# Tuning an antibody against a helix-turn-helix protein

The target is a helix-turn-helix protein from Enterobacterales.

Target sequence: MNDINEKLGLFLRNERILNSLSGAELAEILNISQQQVSRYERGQHNFTVKFLIFYCKALHISLDKLITHVFLSESDIEFNAIYTTKFRAVELENSINNNK

Starting antibody Fv, with VH and VL each numbered sequentially: VH: EVQLVESGGGLVQPGGSLRLSCAASGFTLSDYSMNWVRQAPGKGLEWVGEIQPEFLGGTTHYAESVKGRFTISRDDSKNSLYLQMNSLKTEDTAVYYCARRRLPIPIFGEPEDDEYPWGQGTTVTVSS VL: DIVMTQTPLSLSVTPGQPASISCKSSQSMESRYAPVRLNWVLQKPGQSPQRLIYEVSNRDSGVPDRFSGSGSGTDFTLKISRVEAEDVGVYYCMQDKFLPTFGQGTKLEIK

Here is the predicted structure of the unmutated complex.
């Protein structure tokens, strides 16, 4: 259980640092305590999906970036890149057809 | 349209208890922090307390003047907010409003940011 | 707690003339990643409070453009370019960057 929370926490901590935010500044944005930010970053709390999405919004993290860096293995990343290319090609073709 | 309707006010003796309700419609209460604000007769607005949505931990905060005596709760399934007031004092006499708090950043499903709804208020009178 | 100090506390204005209300906060309202959370609220006689301005200068829907907000840091101003009879009431500045606090209110009357 703590393995995924540790991966999420580390990823979110790194993203906070990339945004040049202190733990206290992020806590203000999330409207939680600085101690809670530290606990999430150390993987000591489970994330609800709703809270994780909110956290990512606060750090300007796209859902794609989150999935790719946290949830996917290297082989899953390669598969996802192939799938995404095909999906976008199909989506573009549908858009062209709808605009006839 | 966003609406907040407060109820449960009345006359109560010092030391008594009263429970206020706030019925929300036109928005999903579970997405927002909510405030209670009061106004004593002839006085300005005074913040009473807040409750965060569950996804932020559901934390409550209170003004020092009511801490330990008042408890804010929510029932998101009924889209309702409550204020339990215990050990009431004459100084607690006021019109009580519930109000939606705007978060520091937008969240998903948030209605238009051009409104900040206040209810019509409910009157609490604490006197012998 | 953050103290919000309004001046003046009472204002009597001839119709058609401008009005200006100052609000000073005990701490900076500036935030690097969020809008400044300084609001103006009007309570007309016999009515519930209503928000006029949010994030310093954004008018709520239906608020006439004669109302404008400005300021930064700790110093904020609400201006009414031409006061009308319907503008009477009590004006509050309010911050909700921290636990919410209100100014004392400025009562606007027609002279």

Every structure and binding outcome here is a model's prediction rather than a measurement.

## 1. What does VH Ser30Trp do?

This variant is predicted to bind more weakly than the starting design. The serine only grazes target Lys50, and with tryptophan the model cannot place the antibody reliably. Bulk may be the problem, though the contacts don't establish it. The starting design remains the incumbent.

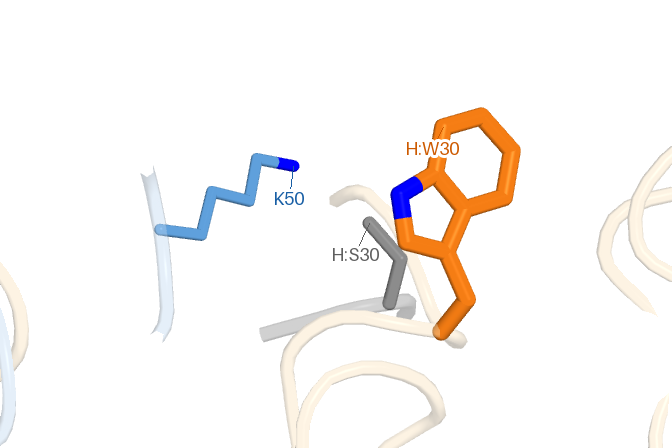
VH Ser30Trp beside target Lys50, with the old side chain in gray, the new one in orange and the target in blue. Only one of the repeated predictions is pictured each time, with dashes for its possible hydrogen bonds; the text goes by what most predictions agree on, which may be fewer bonds.

## 2. How does VL Tyr33Trp fare?

Predicted binding is essentially unchanged, and the tyrosine stays. Both rings rest against target Leu21 and Ile29, suggesting that either can cover this hydrophobic patch. A new backbone hydrogen bond from VH Ser30 to target Lys50 brings no evident benefit.

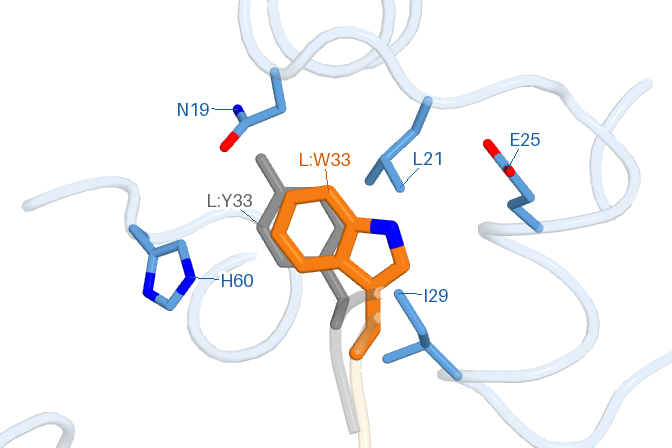
VL Tyr33Trp with target Leu21, Glu25 and Ile29.

## 3. What happens with VH Pro104Asn?

The swap is expected to enhance affinity, and the variant becomes the incumbent. Proline at this CDR-H3 position merely brushes target Glu28 and Ile29. Asparagine hydrogen-bonds to the Glu28 backbone, lies against Ile29 and makes a backbone hydrogen bond to target Asn31. It probably helps by supplying hydrogen bond donors, which proline lacks.

Elsewhere, VH Leu103 now meets target Asn31, while target Glu28 gains a hydrogen bond from VL Ser31 and contact with VL Ala34.

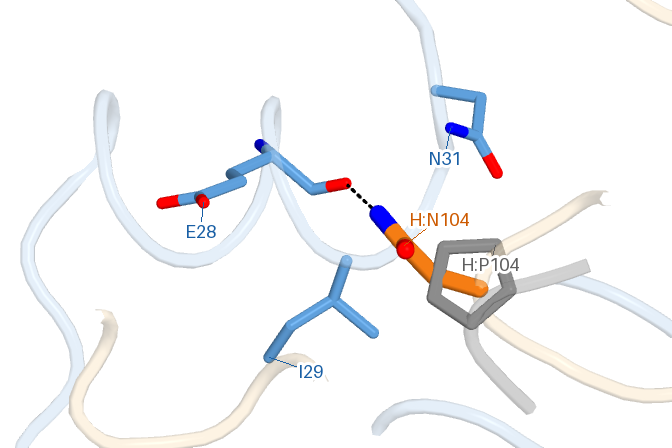
VH Pro104Asn with target Glu28, Ile29 and Asn31.

## 4. What is the effect of VH Phe55Glu?

By the model, this variant is far less likely to bind than the incumbent. The CDR-H2 phenylalanine nestles against target Lys50, Phe51 and Phe54, whereas glutamate yields no trustworthy complex. Even with a lysine nearby, a carboxylate seems a poor substitute for a ring among aromatic neighbours.

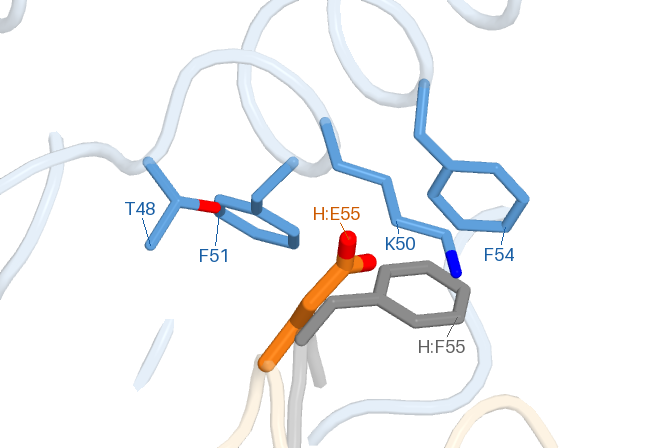
VH Phe55Glu, overlaid on the earlier design's pose, with target Lys50, Phe51 and Phe54.

## 5. How does VH Ile105Glu compare?

Predicted binding is weaker. From CDR-H3, isoleucine covers target Ile29, Phe54, Lys57 and Ala58, a largely nonpolar surface. With glutamate the antibody's placement becomes uncertain, plausibly because burying a charge there is costly.

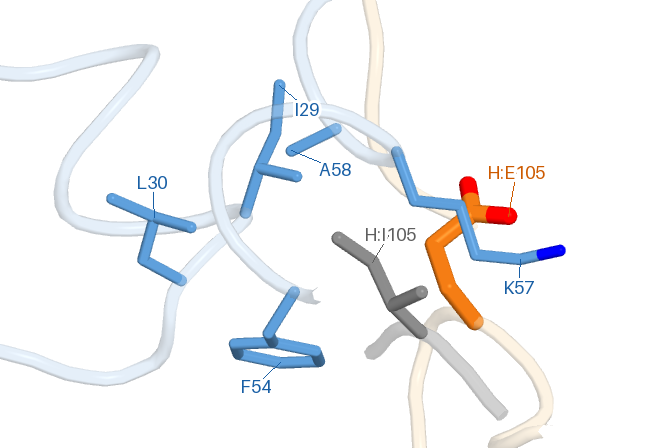
VH Ile105Glu with target Ile29, Phe54, Lys57 and Ala58.

## 6. What comes of VL Ser31Glu?

This swap is expected to reduce affinity sharply. The CDR-L1 serine hydrogen-bonds to target Glu28, and the model finds no convincing arrangement once it is replaced. Repulsion between the two glutamates is a likely cause.

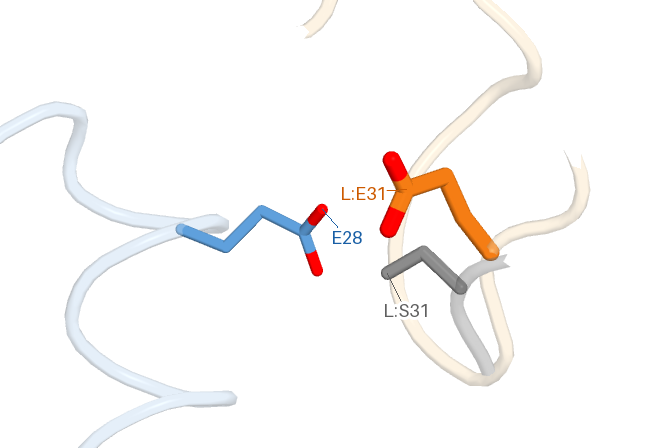
VL Ser31Glu beside target Glu28.

## 7. What does VH Gly57Asp do?

The variant is predicted to bind more tightly and takes over as the incumbent, keeping VH Asn104. Glycine in CDR-H2 has no lasting contact with the target, while aspartate lightly touches target Gln36 and Tyr40. VL Tyr33 also picks up target Glu25. Such modest contacts don't fully explain the gain.

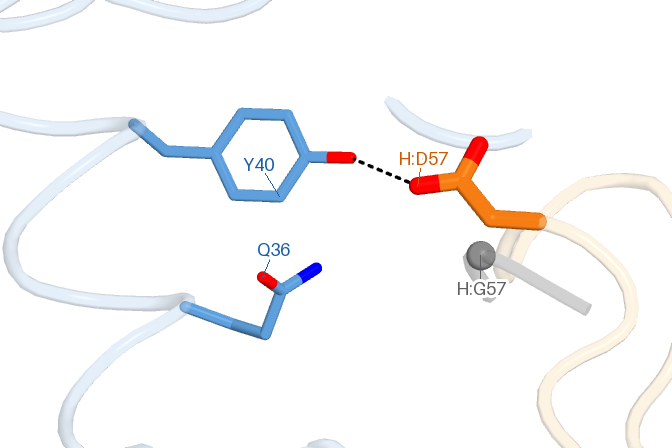
VH Gly57Asp with target Gln36 and Tyr40.

## 8. How does VH Asp31Tyr fare?

It is predicted to bind worse than the new incumbent. The CDR-H1 aspartate forms a salt bridge with target Lys50. Tyrosine leans against that lysine but offers no opposite charge, and packing apparently cannot make up the difference.

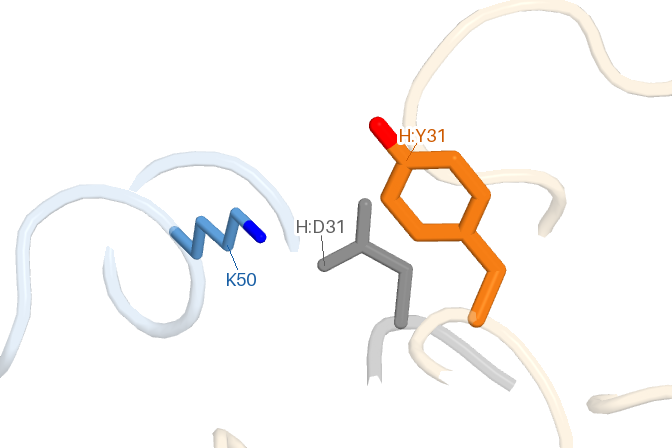
VH Asp31Tyr beside target Lys50.

## 9. What happens with VH Leu56Gln?

Predicted binding is much weaker. The CDR-H2 leucine fits against target Ile32, Phe51 and Phe54. Glutamine keeps Ile32 and Phe51 but loses Phe54, and its polar amide probably suits this oily patch poorly.

VH Phe55 gains a backbone hydrogen bond to target Tyr40 but leaves target Lys50. VH Gln52 loses its hydrogen bond to the target's Asn31 backbone, and VH Leu103 parts from target Phe54.

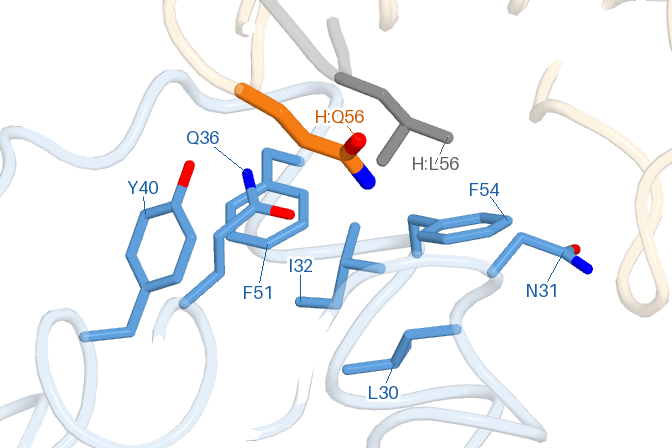
VH Leu56Gln with target Ile32, Tyr40, Phe51 and Phe54.

## 10. What is the effect of VH Ile107Tyr?

The model makes this variant less likely to bind. In the incumbent, this CDR-H3 isoleucine only skims target Lys57, and tyrosine does the same. The contacts leave the loss unexplained.

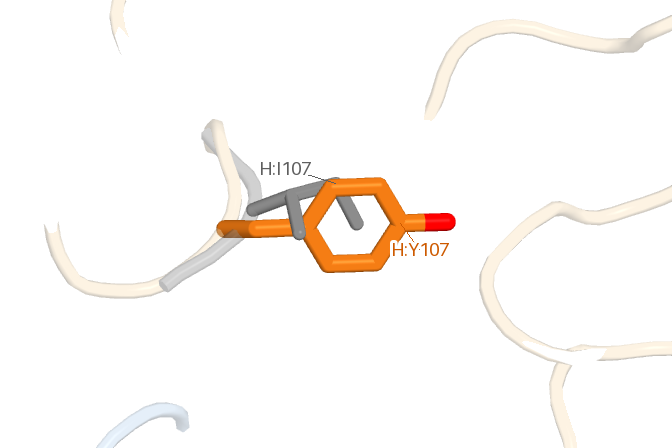
VH Ile107Tyr, with no target residue near enough to draw.

## 11. How does VH Asn104Lys compare?

This variant is predicted to bind far more weakly. Asparagine hydrogen-bonds to the target's Glu28 backbone and Asn31 while sitting against Ile29; lysine leaves the complex unresolved. A long, charged side chain presumably cannot reproduce the short amide's fit, even with a glutamate close by.

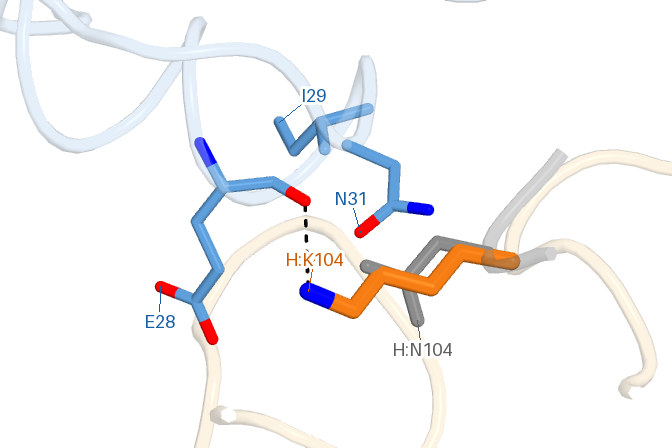
VH Asn104Lys with target Glu28, Ile29 and Asn31.

## 12. What comes of VH Phe55Trp?

The swap is expected to reduce affinity greatly. Tryptophan still reaches target Lys50, Phe51 and Phe54, but CDR-H3 suffers: VH Leu103 loses target Asn31 and Phe54, and VH Asn104 loses target Ile29. The larger ring may keep its own partners by displacing the neighbouring loop.

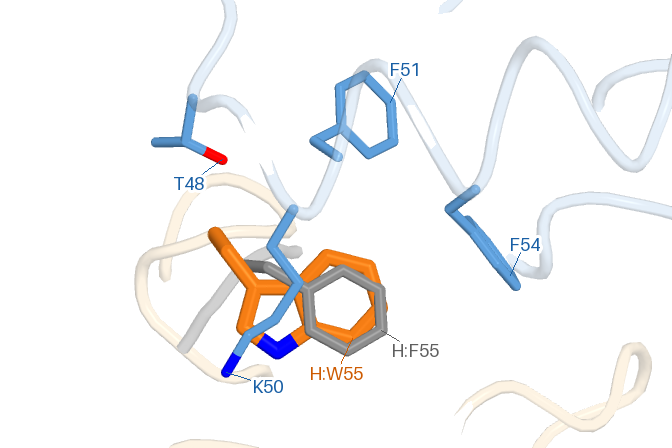
VH Phe55Trp with target Lys50, Phe51 and Phe54.

## 13. What does VH Leu56Tyr do?

The variant is predicted to bind much worse. Leucine's fit against target Ile32, Phe51 and Phe54 gives way to a complex the model cannot settle. Together with the glutamine result, this suggests a site that needs a nonpolar side chain of moderate size.

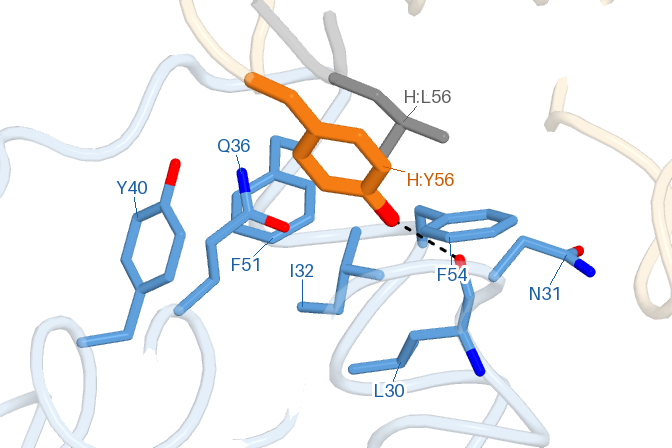
VH Leu56Tyr with target Ile32, Tyr40, Phe51 and Phe54.

## 14. How does VH Asp31Phe fare?

Binding is predicted to weaken. The salt bridge to target Lys50 disappears, leaving only a glancing contact. Both aromatic swaps here lose ground, which points to the negative charge as the useful feature.

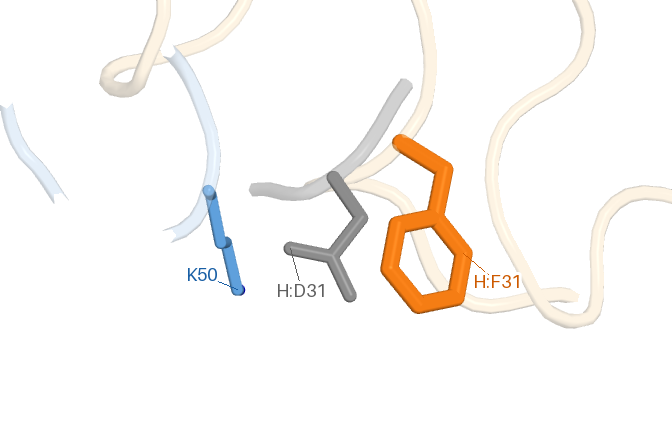
VH Asp31Phe beside target Lys50.

## 15. What happens with VH Asn104Arg?

It is far less likely to bind, by the model. Arginine gives up asparagine's hydrogen bonds and hardly reaches target Glu28 and Ile29. VH Leu103 also loses target Asn31 and Phe54, and VH Ile105 loses target Ile29. As with lysine, a long, positive side chain seems to unseat this stretch of CDR-H3.

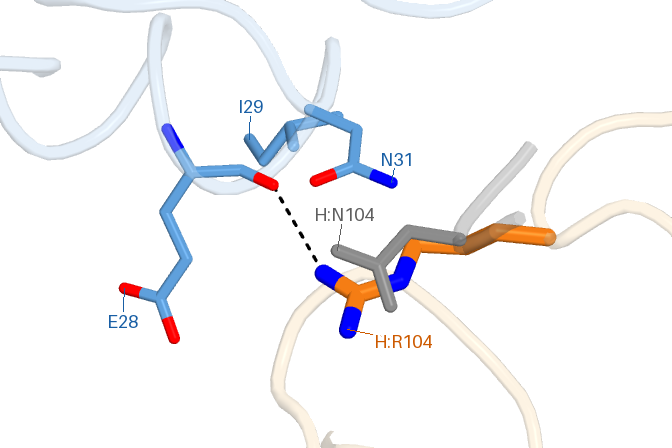
VH Asn104Arg with target Glu28, Ile29 and Asn31.

## 16. What is the effect of VL Ser31Leu?

This swap is expected to reduce affinity. Leucine trades the hydrogen bond to target Glu28 for packing against Glu28 and Ile29. VL Arg32 and Tyr33 gain hydrogen bonds to target Asn19, and Arg32 meets target Leu21. However, VH Asn104 loses packing against target Ile29 and Asn31, and VL Tyr33 leaves target Glu25. The light chain may be gaining contacts at the expense of CDR-H3.

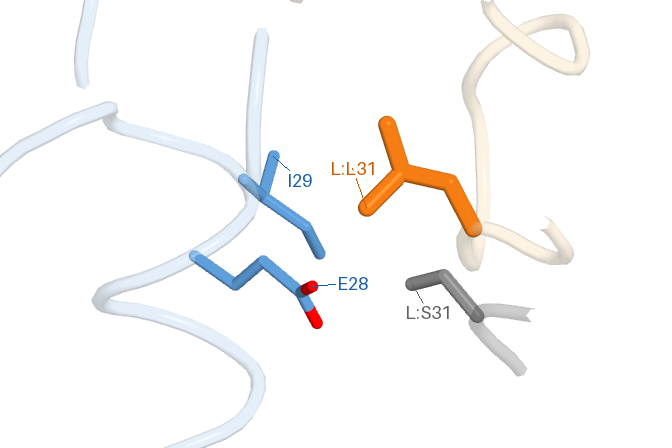
VL Ser31Leu with target Glu28 and Ile29.

## 17. How does VH Phe108Pro compare?

Predicted binding is much stronger, and this variant becomes the incumbent. The CDR-H3 phenylalanine lies against target Lys50 and Ile53 in the starting design, but by now only grazes target Lys57. Proline settles onto target Lys50, Ile53 and Phe54, perhaps because its compact ring fits closer and stiffens the loop.

VH Asp31 adds packing against target Lys50, VH Phe55 gains a backbone hydrogen bond to target His45, and VH Gln52 moves its hydrogen bond from target Asn31 to Gln36. VH Asn104 gives up its packing against target Ile29.

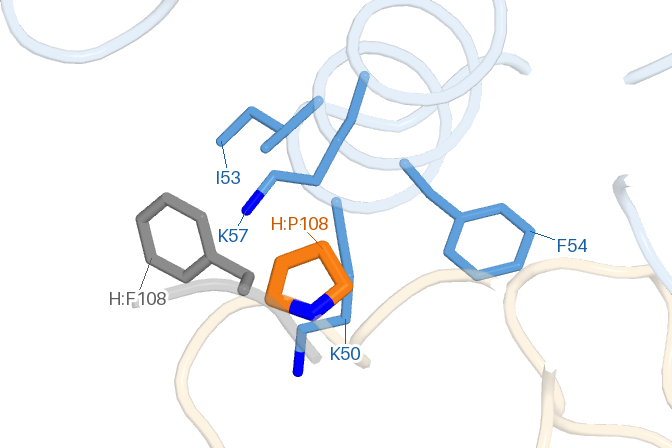
VH Phe108Pro with target Lys50, Ile53, Phe54 and Lys57.

## What does this target want?

The best design carries VH Gly57Asp/Pro104Asn/Phe108Pro and an unchanged VL. It is predicted to bind far better than the starting design, with a confidently modelled interface.

Final sequence: VH: EVQLVESGGGLVQPGGSLRLSCAASGFTLSDYSMNWVRQAPGKGLEWVGEIQPEFLDGTTHYAESVKGRFTISRDDSKNSLYLQMNSLKTEDTAVYYCARRRLNIPIPGEPEDDEYPWGQGTTVTVSS VL: DIVMTQTPLSLSVTPGQPASISCKSSQSMESRYAPVRLNWVLQKPGQSPQRLIYEVSNRDSGVPDRFSGSGSGTDFTLKISRVEAEDVGVYYCMQDKFLPTFGQGTKLEIK

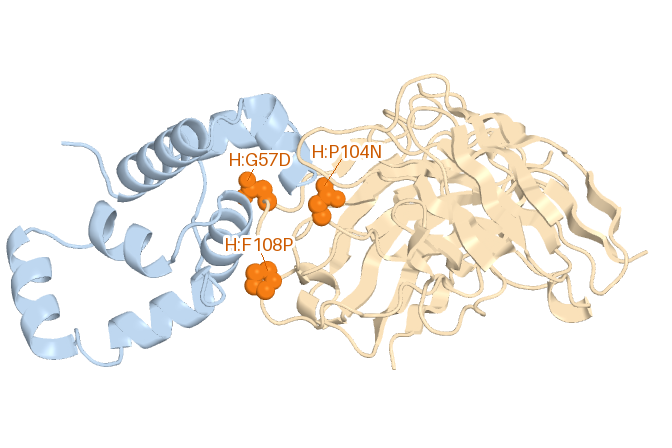
The whole final complex, with the target in pale blue, the antibody in pale orange and the VH Gly57Asp/Pro104Asn/Phe108Pro side chains as orange spheres.

The predictions favor a closely fitted nonpolar core around target Phe54, built from VH Phe55, Leu56, Leu103, Ile105 and Pro108. At VL position 33, either tyrosine or tryptophan can cover target Leu21 and Ile29.

Around that core, they favor short hydrogen-bonding side chains: VH Asn104 along target Glu28, Ile29 and Asn31, and VL Ser31 at target Glu28. Opposite charges complete the interface, pairing VH Asp31 with target Lys50, VL Arg32 with target Glu25 and VL Lys97 with target Glu28. In the final complex, VH Asp57 also forms a salt bridge with target Arg39 and a hydrogen bond with target His45.

The predictions argue against charged or polar swaps in the core, bulkier rings at VH 55 and 56, and long basic residues at VH 104. They also disfavor the aromatics tried at VH 30, 31 and 107, and glutamate or leucine at VL 31.